Redesigning a minibinder against phosphoribosyl-AMP cyclohydrolase

The surface covered by the binder was a patch of strands and loops on phosphoribosyl-AMP cyclohydrolase from Chromobacterium violaceum, rich in arginine and dotted with serine and aromatic side chains. The binder was a helical protein of 94 residues. Nothing was measured in a laboratory: every structure and every outcome was computed.

Target sequence: MSSVSASWLDEVKWDDKGLVTAIAQDAASGRVLMVAWMNRESLQLTADTGIAHYWSRSRRKLWKKGEESGHLQTVRELRLDCDGDVIVMQIEQIGGIACHTGRESCFYRRFENGGWTTVDAVLKDPRAIYHP

Starting binder: SREDRVLDIFVDVFEELAPGNLSESEEDFGYFSIDPFFMANDIDRLSDDEVVRKFREMFYRFLEDSNFSEEQKRHLREFLEEYLRVVRERLRQQ

At the start, E3, D4 and D8 on the binder's first helix formed salt bridges with a basic patch made of target K17, R57 and R60. On the second helix, D35 hydrogen-bonded to the target segment from S56 to S58, while M39 lay against target T21, V35, A36 and W37. The third helix reached target H100, R103 and Y108. Each candidate was built from and compared with the reference, meaning the best design so far.

1. E26H was expected to give a slightly weaker binder. On the second helix, the glutamate had held no lasting contact, whereas the histidine hydrogen-bonded to target R59. The binder shifted, however, and its D28 and Y31 lost their hold on that same arginine, which may have outweighed the gain.

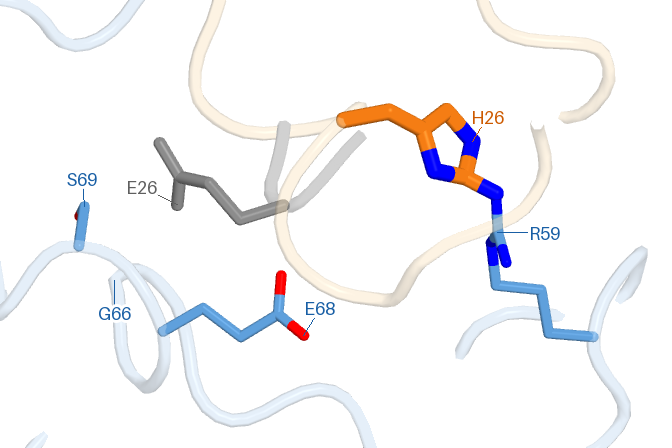
E26H near target R59, G66, E68 and S69, with the old side chain in gray, the new one in orange and target residues in blue. Each close-up shows one of several predicted models, with close polar atoms joined by dashes; only those that persist from model to model count as bonds in the text.

2. With D4Y/D35L/F68M, the prediction was a far weaker binder that could not be placed reliably. Binder D4 had paired with target K17 and R57, D35 had bonded to target S56, R57 and S58, and F68 had touched target R127. Leucine cannot make the side-chain hydrogen bonds of D35, a plausible cause, although it was not tested alone.

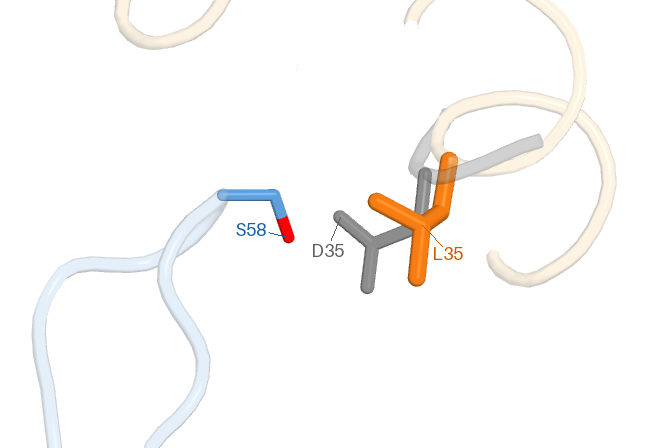
D35L and target S58, with the earlier binder superimposed on the new pose.

3. F62E left the expected binding about the same and was not kept. The third-helix phenylalanine had rested against target H100. Glutamate hydrogen-bonded to that histidine and touched target T101, but binder D65 lost its bond to target T118, so the exchange appeared roughly even.

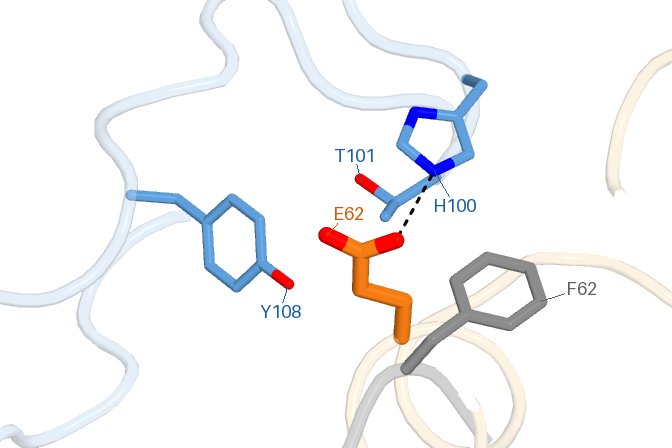
F62E beside target H100, T101 and Y108.

4. The E3W/L22W/F62T candidate was expected to be a weaker binder. Binder W3 lay against target K17, W37 and R57 but gave up the glutamate's salt bridges, and the short T62 only grazed target H100. Loop position 22 had no lasting contact before or after. The new aromatic packing seemed not to repay the losses.

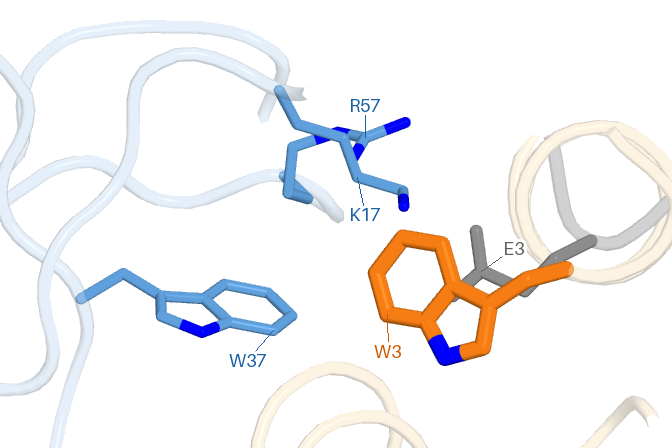
E3W among target K17, W37 and R57.

5. For D65F/N67G/Q72K, a weaker binder was predicted. Binder F65 kept its backbone bond to target R103 but lost the aspartate's hydrogen bonds to target Y108 and T118. Glycine at 67 loosened the contact with target V122, and lysine at 72 put a positive charge beside target R127. Any of these could have contributed.

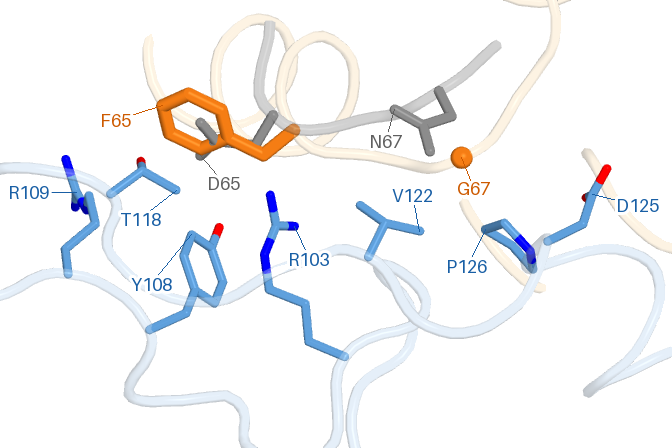
D65F and N67G with target residues including R103, Y108, T118 and V122.

6. P19K/M39L/D65L was expected to make a much weaker binder, with no dependable placement on the target. Binder P19 had sat in a loop without a lasting contact, M39 had fitted against the target strand carrying W37, and D65 had bonded to target Y108 and T118. Branched leucine may have fitted that strand less well than flexible methionine, but the three effects could not be separated.

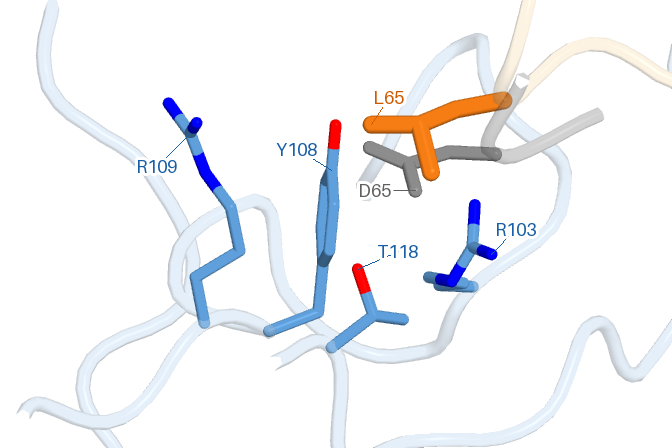
D65L near target R103, Y108, R109 and T118.

7. D65R alone gave what was expected to be a far weaker binder. The aspartate had been bonded to target R103, Y108 and T118, and with arginine there was no trustworthy complex to inspect. A reasonable inference was that a long, positive side chain was unwelcome so close to target R103 and R109.

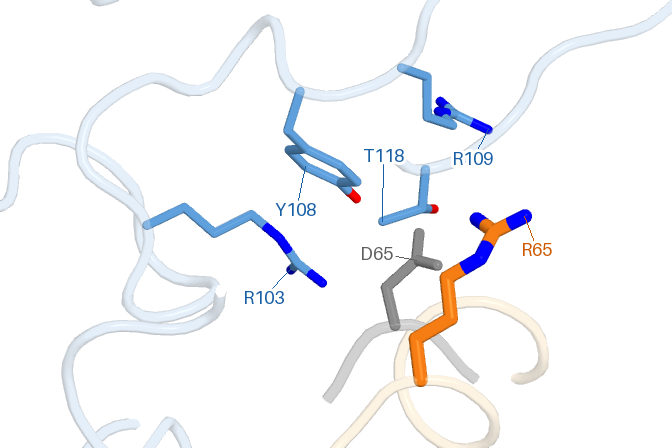
D65R with target R103, Y108, R109 and T118.

8. F29I/I34N/S66Y produced a much weaker predicted binder in a shifted position. Binder residue 29 left target H100 for R59 and I129, and N34 scarcely reached target S58, where isoleucine had packed. Although Y66 in the binder's loop bonded to the backbone of target H100 and T101, binder D4 and D28 each lost a salt bridge. The new contacts apparently came at the expense of better ones.

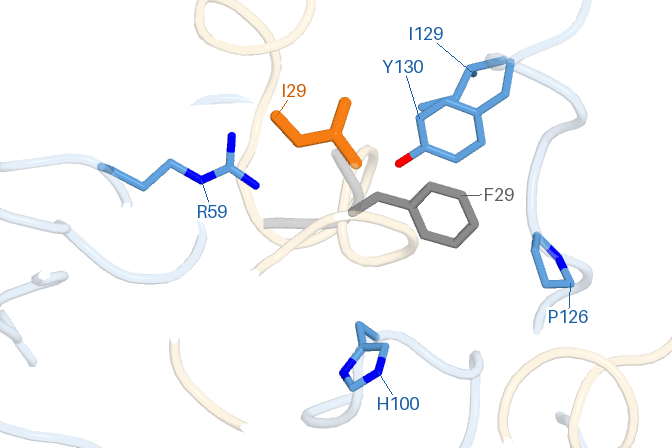
F29I with target R59, H100, P126, I129 and Y130.

9. E3D/F32S/D65L was expected to be a slightly stronger binder and became the reference. Binder D3 preserved the salt bridges to target K17 and R57, while S32 stayed against target H100 and added a hydrogen bond to target R59. L65 gave up the aspartate's side-chain bonds but packed against target R103 and Y108. Leucine was therefore tolerable here, which turned suspicion in candidate 6 toward M39L or P19K.

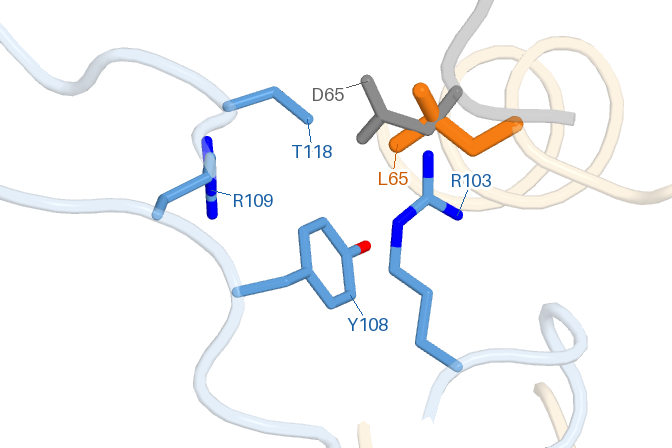
D65L alongside target R103, Y108, R109 and T118.

10. With F62Q, the design was expected to be a stronger binder, and the replacement was carried forward. Glutamine exchanged the ring's packing against target H100 for a hydrogen bond. Glutamate had also bonded there without a net benefit, so a neutral amide may have suited the site better, though the two were tried on different references.

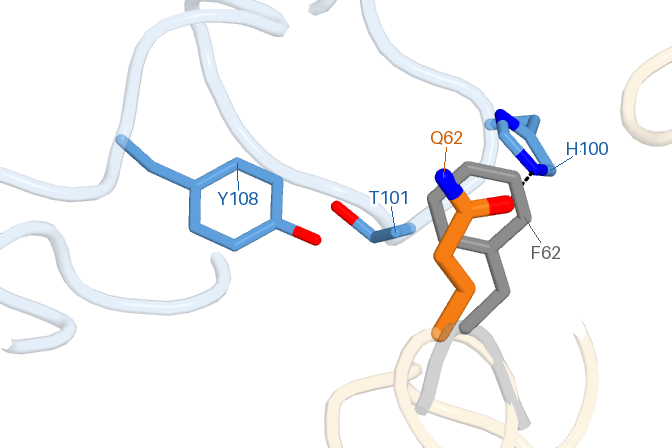
F62Q beside target H100, T101 and Y108.

11. D3H/V11D/Y31D led to a far weaker predicted binder whose position was uncertain. Histidine removed the acid that had paired with target K17 and R57. Binder V11 had packed against target S58 and R60, and Y31 against target S58 and R59. Even beside arginines, added negative charge seemed no substitute for those contacts.

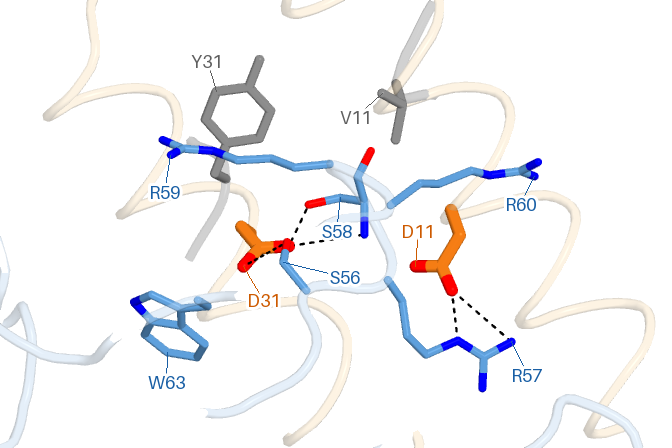
Y31D and V11D with the target segment from S56 to R60 and target W63.

12. The expectation for D8A/D35E/M39S was a much weaker binder, with no reliable complex. Alanine could not keep binder D8's salt bridge to target R60, and serine offered little of M39's nonpolar surface to target V35, A36 and W37. D35E preserved the charge, but its extra carbon may have misaligned the hydrogen bonds around target S58.

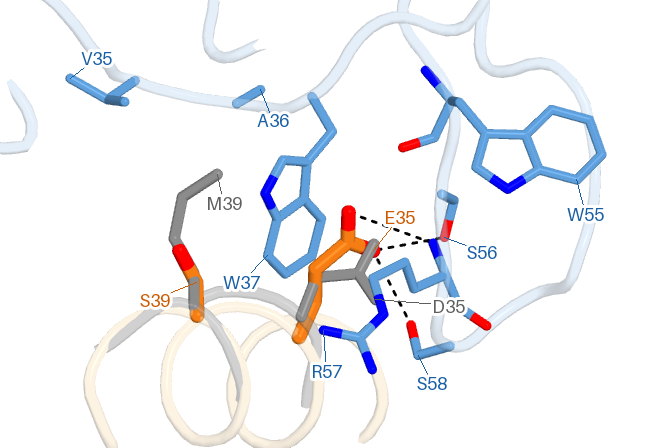
D35E and M39S with target residues including V35, A36, W37, S56 and S58.

13. D35Y/R61E/L65D was expected to be a far weaker binder and found no convincing position. In principle, R61E relieved a like-charge pairing with target R109, and L65D merely restored the starting residue near target Y108. The likeliest culprit was thus the bulky tyrosine, placed where binder D35 had bonded to target S56, R57 and S58.

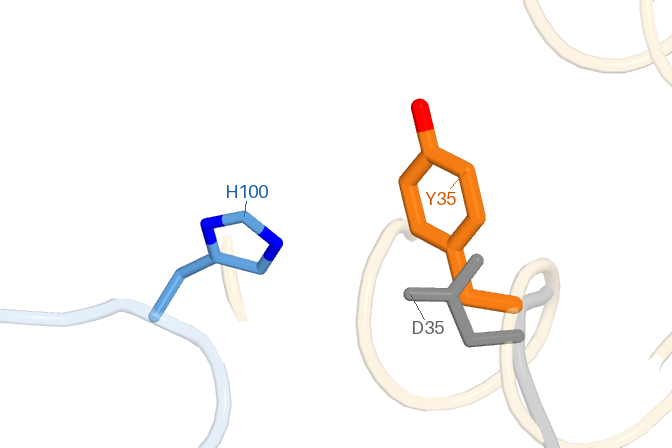
D35Y and target H100, with the earlier binder overlaid on the new pose.

14. D4G/E27K/P36H yielded a stronger predicted binder, which became the reference. Glycine gave up the salt bridge from binder D4 to target R57, and position 27 remained out of steady contact. Binder H36 packed against target H100, as proline had not, and binder D35 gained a salt bridge to target R59. Removing proline may also have eased the second helix, but no single replacement could be credited.

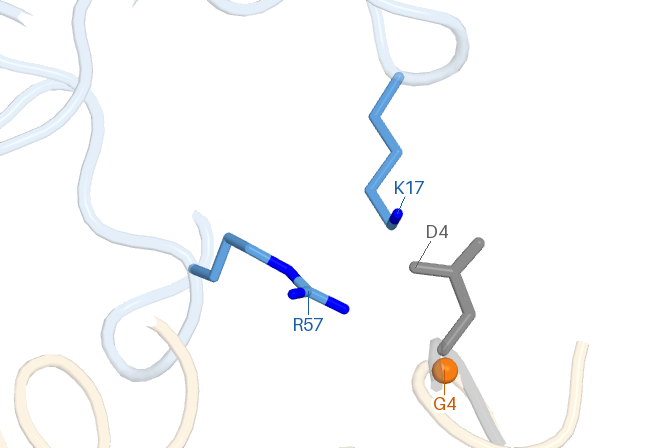
D4G near target K17 and R57.

15. The D48N/E78A/L80A candidate was expected to be a slightly stronger binder, and all three replacements were kept. These positions on the third and fourth helices had no lasting contact with the target before or after, so the contacts did not explain the gain.

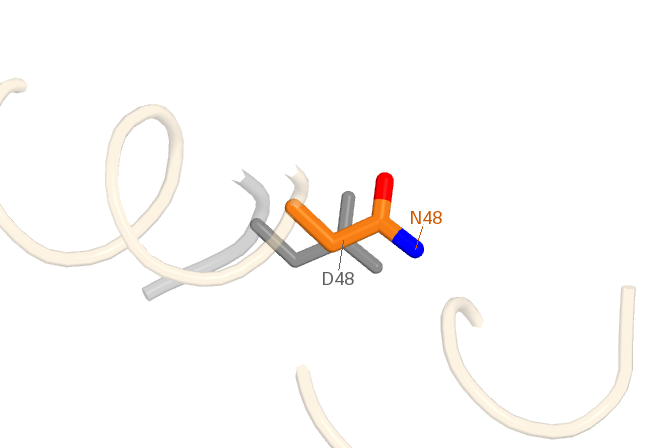
D48N, with no target residue close enough to be drawn.

16. A40G made essentially no difference to predicted binding, and the reference stood. Neither residue at this second-helix position engaged the target, and a new contact between binder Q62 and target T101 brought no evident benefit.

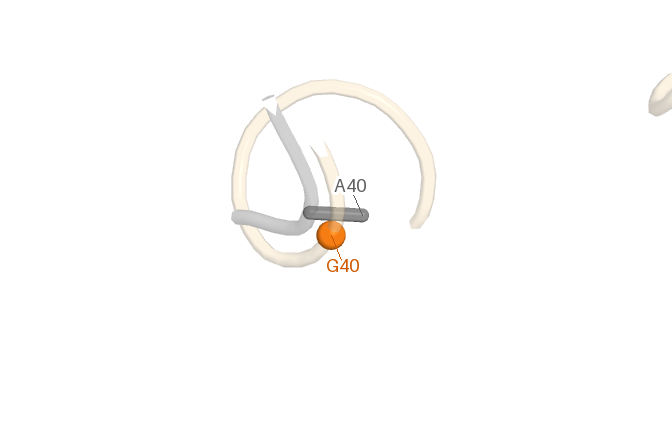
A40G, with no target residue within drawing distance.

17. With L7Y/M39V/Q62Y, the design was expected to be a far weaker binder and could not be positioned with confidence. Tyrosines replaced binder L7, which had leaned on target R57, and Q62, which had bonded to target H100. Valine may have been too short to reach target V35, A36 and W37 as methionine had, though crowding by either ring was also possible.

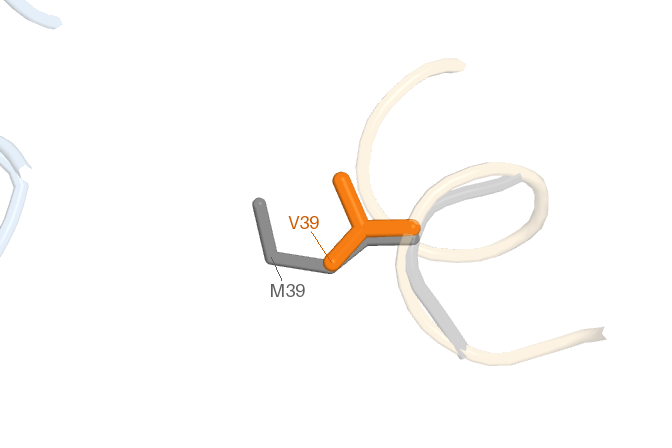
M39V, with the earlier binder superimposed on the new pose and no target residue near enough to be drawn.

18. D8E/V11T/F29Y was expected to bind about as well as the reference and was not adopted. Binder E8 lost the salt bridge to target R60, T11 added a hydrogen bond to the backbone of target S58, and Y29 lay against target H100 as phenylalanine had. Gains and losses, here and elsewhere, seemed to cancel.

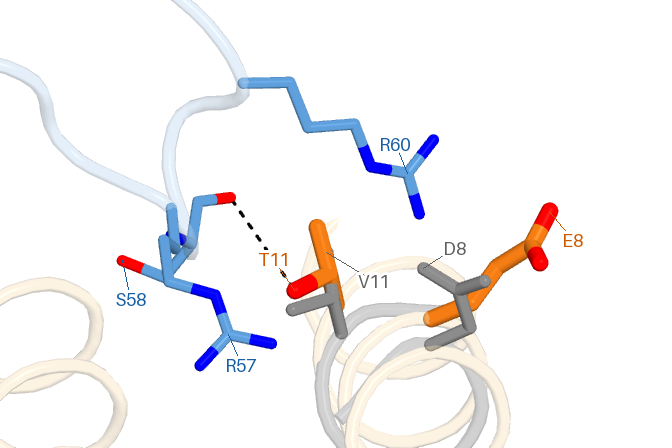
V11T and D8E beside target R57, S58 and R60.

The best design overall was candidate 15, which carried E3D/D4G/E27K/F32S/P36H/D48N/F62Q/D65L/E78A/L80A. It was expected to be a far stronger binder than the starting design, and its interface was predicted with confidence.

Final binder: SRDGRVLDIFVDVFEELAPGNLSESEKDFGYSSIDHFFMANDIDRLSNDEVVRKFREMFYRQLELSNFSEEQKRHLRAFAEEYLRVVRERLRQQ

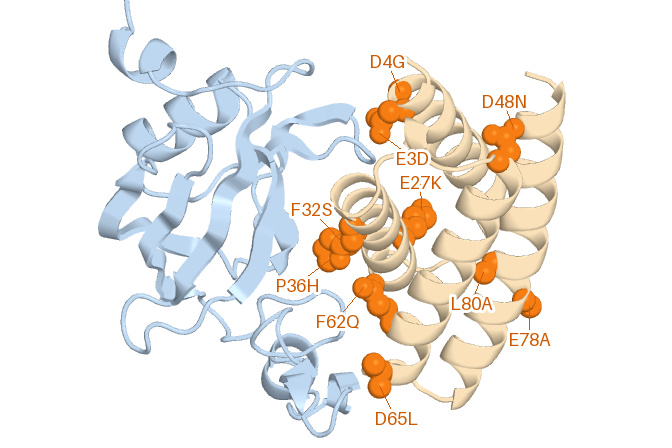
The whole final complex, with the target in pale blue, the binder in pale orange and the side chains that differ from the start as orange spheres.

Taken together, the predictions favored a short acid at binder position 35, bonded into the target segment from S56 to R59, and methionine at 39, lying against target V35, A36 and W37. Every candidate that altered either was expected to be a far weaker binder, although each also carried other replacements. Around this center, binder D3 paired with target R57, binder D28 with target R59, and binder D8, D12 and E15 with target R60. The binder's L7, V11, Y31 and I34 supplied packing along the same stretch.

Near target H100, the predictions favored neutral, hydrogen-bonding glutamine at binder position 62, the only gain traced to a single replacement. It was accompanied by rings at 29 and 36 and a small polar residue at 32. At binder position 65, either leucine or aspartate was accommodated beside target Y108. The predictions argued most directly against arginine at 65 and, less certainly, against removing the acid at 3, trading packing residues for charges, or adding contacts that shifted the binder away from its salt bridges.